Minibinder designs against a bacterial MIP18 family-like domain-containing protein

The site on this bacterial MIP18 family-like domain-containing protein posed a problem of mixed chemistry. Its loops and helices presented aromatic and aliphatic side chains alongside charged residues and backbone groups. A binder had to cover the nonpolar surface while giving the polar atoms partners or leaving them open to water. All structures and effects on binding described here were computed rather than measured.

Target sequence: MSTIPTADTATATTAATESGPRPEEMVEALKDVFDPELGYNIVDLGLVYEVEINDDNALITMTLTTPGCPASDMIQGGVRQRLLDMDGIRNVDINLVWDPRWTAQAMSPEAKEYFGIRPDP

Starting binder, 91 residues: SNYRIRYDFEMVLNPMYVFKEELPPDSREARIREEAYDDFERLYVDTVFNGESLKKAERKMKRLIRKFEKYEDDNVEFYLNLMLKKIRAAQ

In silico complex, binder last:
Amino acid sequence: MSTIPTADTATATTAATESGPRPEEMVEALKDVFDPELGYNIVDLGLVYEVEINDDNALITMTLTTPGCPASDMIQGGVRQRLLDMDGIRNVDINLVWDPRWTAQAMSPEAKEYFGIRPDP
Amino acid sequence: SNYRIRYDFEMVLNPMYVFKEELPPDSREARIREEAYDDFERLYVDTVFNGESLKKAERKMKRLIRKFEKYEDDNVEFYLNLMLKKIRAAQ
């Protein structure tokens, strides 16, 4: 009886490596995904509204700078590819929304500078 | 190239049209966006269809940006500045 509790405890500790990425890690990864028409990453553009993870299923709520953007499929494909490369994600659902409407105010300060937008007061 | 600059103009025209149509038609913001769209469309036609040079388009874009700066509409400023970047890159 003396050594078996140690193995069970060790198994529970090692099971932590099976947890999926944190939402903030997923947001950081999405900075590698670019809008090909704007030449800037979708996170700093303010296109990512919400990131959720449930077990190994990621749900990304995001928008585009305009409805009917011809780059839509490329951006969504880039999101899926980038997140599926992360350990612990097996499925990526994208909820593409247009409400609230994207505006240039959603951009990070760095993106605003790049696009010549007045910084926030 | 001609194909790329036309594509870039049209990629800016589309969202500018959409954004003006989303606002209540009697709002100040909608009127500003309508004027910006109309002015930009004339520049697009002049450059793409009427043979004006990219250098002239660049000067016209700068005047357009200055014209609309006073209204502080971030979407208008974003799209006009984006198009200026595209025109410069095409030269």

The starting binder used mainly two helices. Helix 1 ran past the target's Glu37, Pro70, Thr66, Pro67 and Arg101. Helix 4 set the binder's Phe78 against the target's Leu38, Trp102, Ala104, Met107, Phe115 and Ile117. Each design was made from, and compared with, the best one so far, called the baseline. All mutations were in the binder.

Design 1. Y7F with K86E scored far below the baseline. Tyr7 in helix 1 had hydrogen bonded to the target's Glu37, and Lys86 in helix 4 had bonded to that residue's backbone. The variant could not be placed reliably on the target. Phenylalanine lacks the donating hydroxyl, and glutamate would bring negative charge toward an acidic residue, so either mutation could have been responsible.

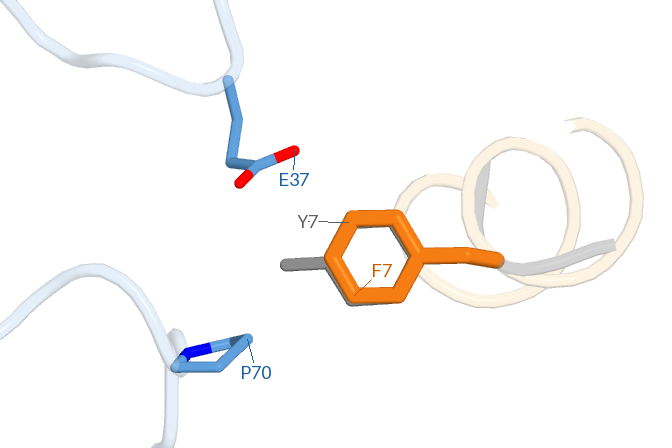
Y7F near the target's Glu37 and Pro70, with the variant laid onto the earlier pose, the old side chain gray, the new one orange and target residues blue. Only one of the repeated predictions is pictured each time, with dashes for its possible hydrogen bonds; the description keeps to bonds found in a majority of the models.

Design 2. F78W was strongly disfavored by the calculation. Phe78 had nestled among the target's nonpolar side chains, including Leu38, Trp102 and Phe115, whereas with tryptophan no dependable binding arrangement emerged. Since both residues are aromatic, the likely trouble was the size or shape of the fused rings.

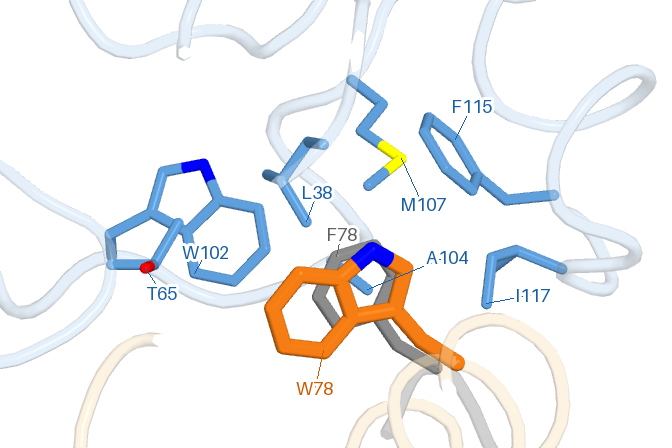
F78W among the target's Leu38, Trp102, Ala104, Met107, Phe115 and Ile117.

Design 3. M61L with E72G scored level with the baseline and was not kept. Position 61 in helix 3 had no lasting contact with the target in either form. The loop residue Glu72 had rested against the target's Arg118, which glycine only grazed. The binder's Glu69 gained a backbone hydrogen bond to that arginine and its Phe19 reached the target's Thr66, while its Asp74 came near the like-charged target Asp120. These shifts may have offset one another.

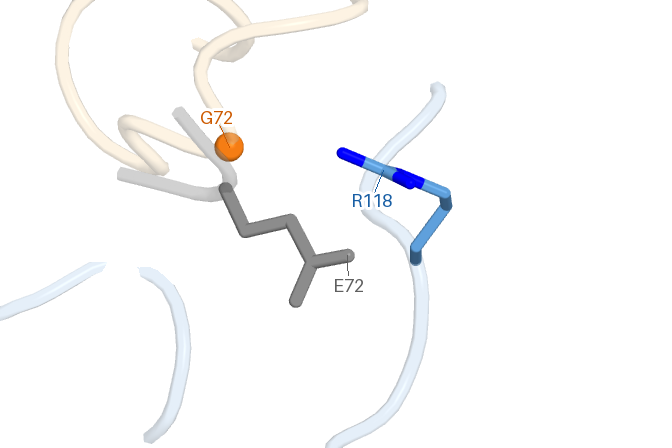
E72G beside the target's Arg118.

Design 4. M11L with F19W, both in helix 1, left the score essentially unchanged, and the baseline stayed. Leu11 retained methionine's contact with the target's Pro70 and added Glu37. Phe19 had only brushed the target's Thr65, whereas Trp19 lay against Arg101. However, the binder's Glu22 stopped packing on Arg101 and its Leu82 lost the target's Phe115, suggesting an even trade.

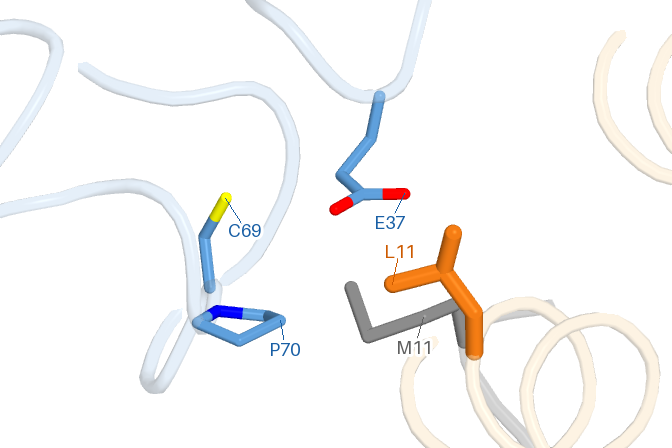
M11L near the target's Glu37, Cys69 and Pro70.

Design 5. P15D scored above the baseline and replaced it. Both proline and aspartate at this helix 1 position lay against the target's Thr66. After the mutation, the binder's Val18 also packed on that threonine and its Tyr79 hydrogen bonded to it. Proline lacks a backbone NH and distorts helices, so its removal may have let the helix settle better. Aspartate also offered an acceptor near the threonine hydroxyl.

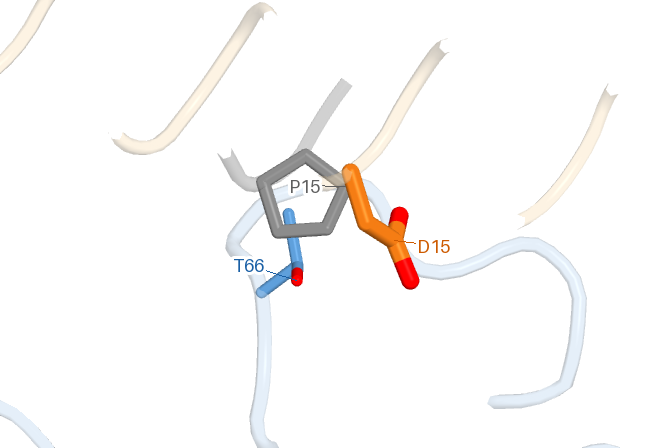
P15D beside the target's Thr66.

Design 6. R4N with D74Y scored about the same as the baseline and was set aside. Arg4 in helix 1 had by now only a glancing contact with the target's Pro36 and Glu37, and asparagine had none that persisted. In helix 4, Asp74's hydrogen bond to the target's Gln105 gave way to tyrosine packing across Ala104, Gln105 and Arg118. Broader coverage may simply have compensated for the lost bond.

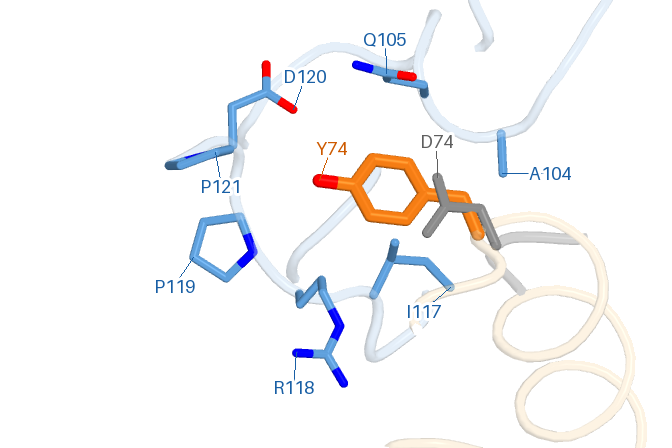
D74Y near the target's Ala104, Gln105, Ile117 and Arg118.

Design 7. V18L with F78N fell far below the baseline. Val18 had contacted the target's Thr66 and Phe78 had occupied the nonpolar pocket, but the variant's position on the target was uncertain. Small, polar asparagine would probably leave that pocket underfilled and bury an amide with few partners. A contribution from the larger Leu18 could not be excluded.

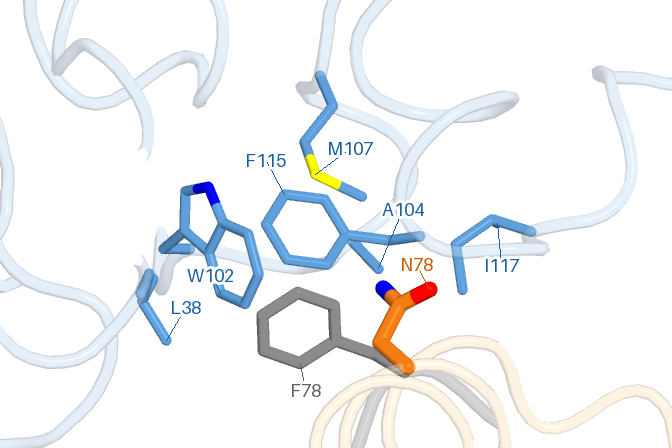
F78N laid onto the earlier pose, among the target's Leu38, Trp102, Met107 and Phe115.

Design 8. E77V was favored by the calculation and became the baseline. Glu77 in helix 4 had formed a salt bridge with the target's Arg118, and valine packed on Ile117 instead. The binder's Asp74 also reached Ile117 and its Asn81 bonded to the backbone of the target's Phe115, although Leu82 lost contact with that residue. An exposed salt bridge competes with water, so nonpolar contact and a new backbone bond were plausibly worth more.

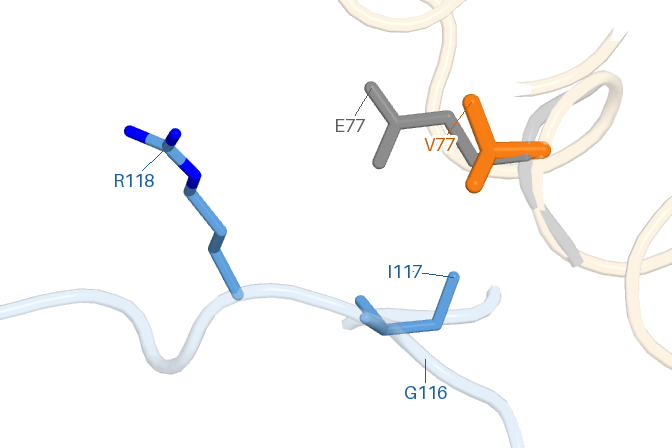
E77V alongside the target's Gly116, Ile117 and Arg118.

Design 9. E22L with Y79H scored below the baseline and was dropped. Glu22 in helix 1 had formed a salt bridge with the target's Arg101, whereas leucine lay against Pro67. Tyr79 in helix 4 had hydrogen bonded to the target's Thr66, which the shorter histidine scarcely reached. Two polar links disappeared together, so the cost could not be assigned to either.

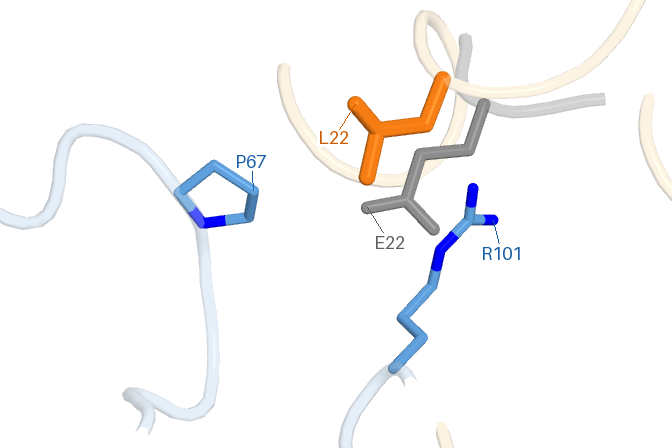
E22L near the target's Pro67 and Arg101.

Design 10. F78Y with Y79T scored on a par with the baseline, which was retained. Tyr78 kept all of phenylalanine's pocket contacts and added the target's Ile117, while Thr79 lost the bond to Thr66. Elsewhere, the binder's Phe19 met Thr66 and its Glu72 paired with the target's Arg118. The pocket apparently accepted a six-membered ring bearing a hydroxyl. Tyr79's bond seemed dispensable here, which cast suspicion on E22L in design 9 without isolating it.

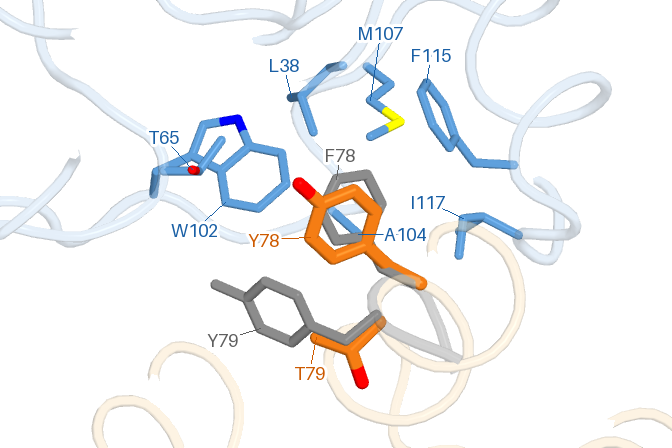
F78Y and Y79T with the target's Leu38, Thr65, Trp102, Met107, Phe115 and Ile117.

Design 11. Y3D with R33M scored above the baseline, and both were carried forward. Neither position, in helices 1 and 2 respectively, held a contact with the target before or after. The binder's Arg4 gained a salt bridge to the target's Glu37, and Phe19 packed on the target's Thr103. Meanwhile Asp74 stopped packing on Gln105, and Tyr79 lost its bond to Thr66. The effect was presumably indirect, and the contacts did not show which mutation mattered.

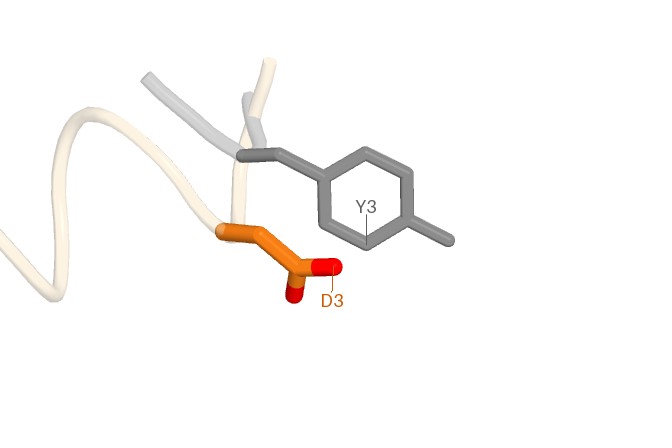
Y3D, with no target residue close enough to be drawn.

Design 12. K20M with V77L was favored over the baseline and took its place. Lys20 in helix 1 had stayed clear of the target, while methionine just touched its Arg101. Leu77, like valine in the baseline, only skimmed the target's Phe115, Gly116 and Ile117, and the binder's Arg4 lost its salt bridge. The contacts did not explain the gain. Removing a positive charge near Arg101 could have helped, as could leucine's greater helix propensity.

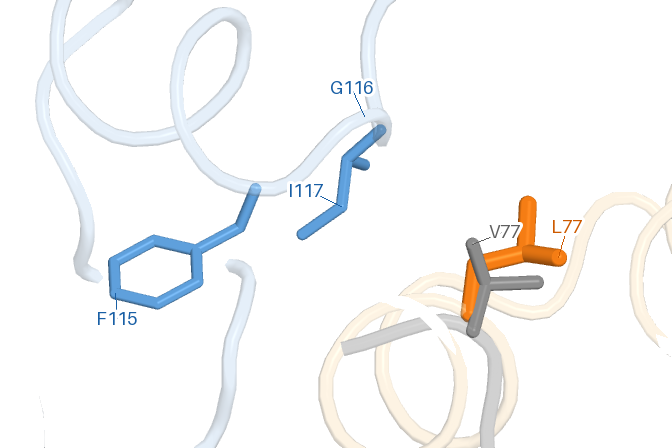
V77L alongside the target's Phe115, Gly116 and Ile117.

Design 13. D26G with M61L made no appreciable difference to the score and was not adopted. Position 26 in a loop and position 61 in helix 3 lay away from the target with either set of residues, consistent with their having little part in recognition.

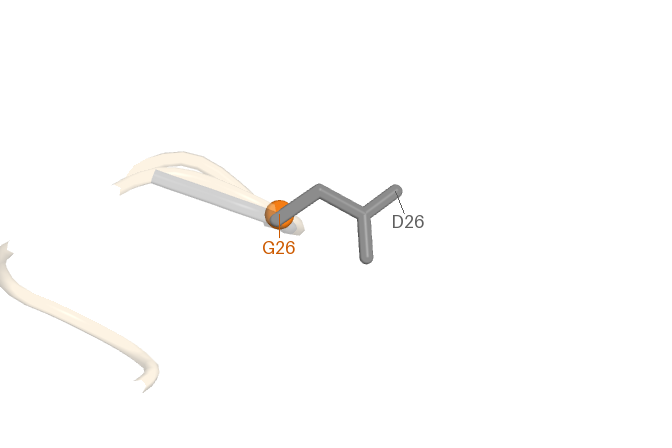
D26G, with no target residue near enough to be shown.

Design 14. N75R with F78H, both in helix 4, was heavily disfavored by the calculation. Asn75 had bonded to the backbone of the target's Ala104, beside the pocket holding Phe78, and no trustworthy complex was obtained for the variant. Histidine is smaller and more polar than phenylalanine, and arginine may have been too long for the close backbone contact. Either could have disrupted the fit.

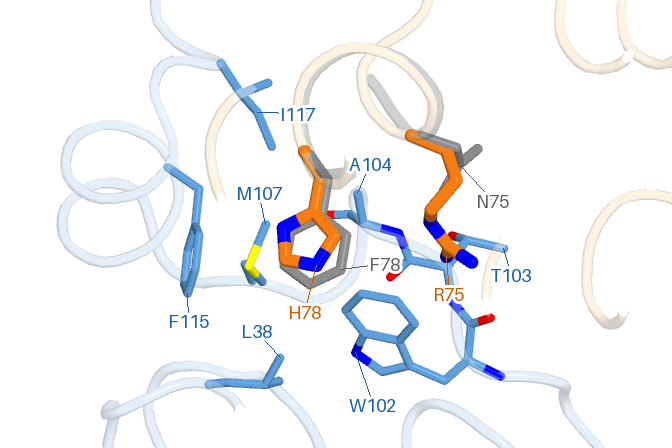
F78H and N75R laid onto the earlier pose, near the target's Leu38, Trp102, Ala104 and Phe115.

Design 15. F19Q scored far below the baseline. Phe19 in helix 1 had by now come to lie across the target's Arg101 and Thr103, with a backbone hydrogen bond to the arginine. Glutamine bonded to Arg101 and the backbone of Thr65 but lost the packing. Polar bonds apparently could not replace a ring on this surface, a reading consistent with the earlier tolerance of tryptophan.

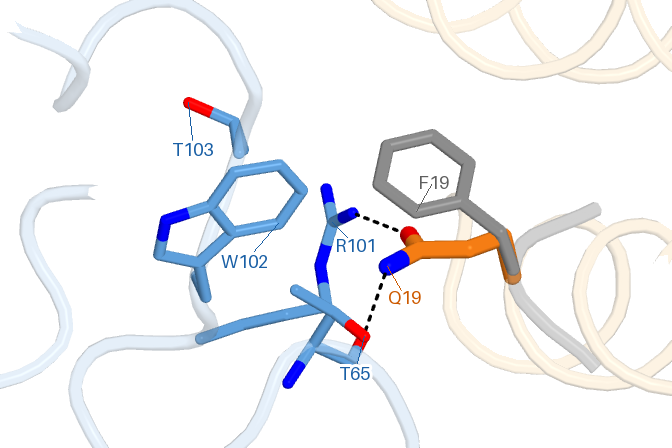
F19Q among the target's Thr65, Arg101, Trp102 and Thr103.

Design 16. F19Y with E22Q came in below the baseline and was discarded. Tyr19 still packed on the target's Arg101 but lost Thr103 and the backbone bond. Gln22 also remained against Arg101, without glutamate's complementary charge. The binder's Asn75 gained contact with Thr103, while its Lys85 stopped packing on the target's Phe115. The added hydroxyl, the missing charge or both may have caused the decline.

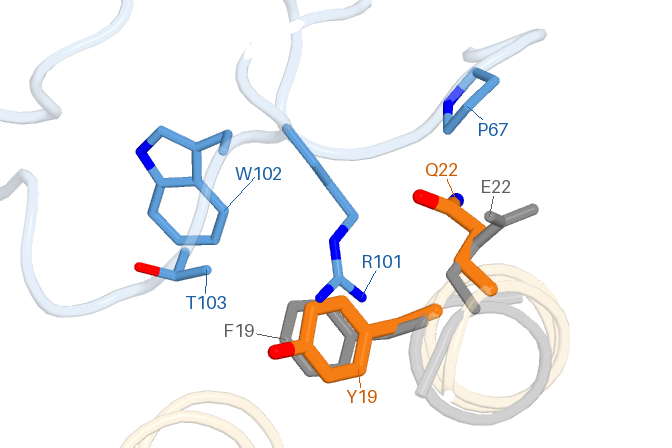
F19Y and E22Q near the target's Pro67, Arg101, Trp102 and Thr103.

The best overall was design 12, which differed from the start by Y3D, P15D, K20M, R33M and E77L. It scored far above the starting binder, and its interface was predicted with confidence.

Final binder: SNDRIRYDFEMVLNDMYVFMEELPPDSREARIMEEAYDDFERLYVDTVFNGESLKKAERKMKRLIRKFEKYEDDNVLFYLNLMLKKIRAAQ

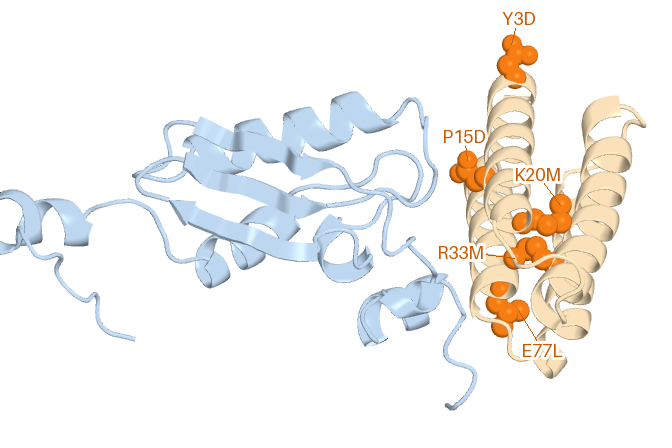
The final complex, with the target pale blue, the binder pale orange and side chains that differ from the start as orange spheres.

The predictions favored a binder anchored by two aromatic residues. Position 78 needed a six-membered ring in the pocket of the target's Leu38, Trp102, Met107 and Phe115. Position 19 did best with phenylalanine across the target's Arg101 and Thr103, with glutamate retained nearby at 22. Aspartate was preferred to proline at 15, where it hydrogen bonded to the target's Thr66 in the final model, and an aliphatic residue was preferred to glutamate at 77.

Around these, the best design kept the binder's Leu82 against the target's Leu38 and Phe115. Its Tyr7 bonded to the target's Glu37, and its Asn75, Asn81, Lys85 and Lys86 bonded to the target backbone, although none was tested alone. The calculations argued against tryptophan at 78 and glutamine at 19. Less conclusively, because the mutations came in pairs, they disfavored small polar residues at 78, removing the acid at 22, and giving up the hydrogen bond donors that faced Glu37.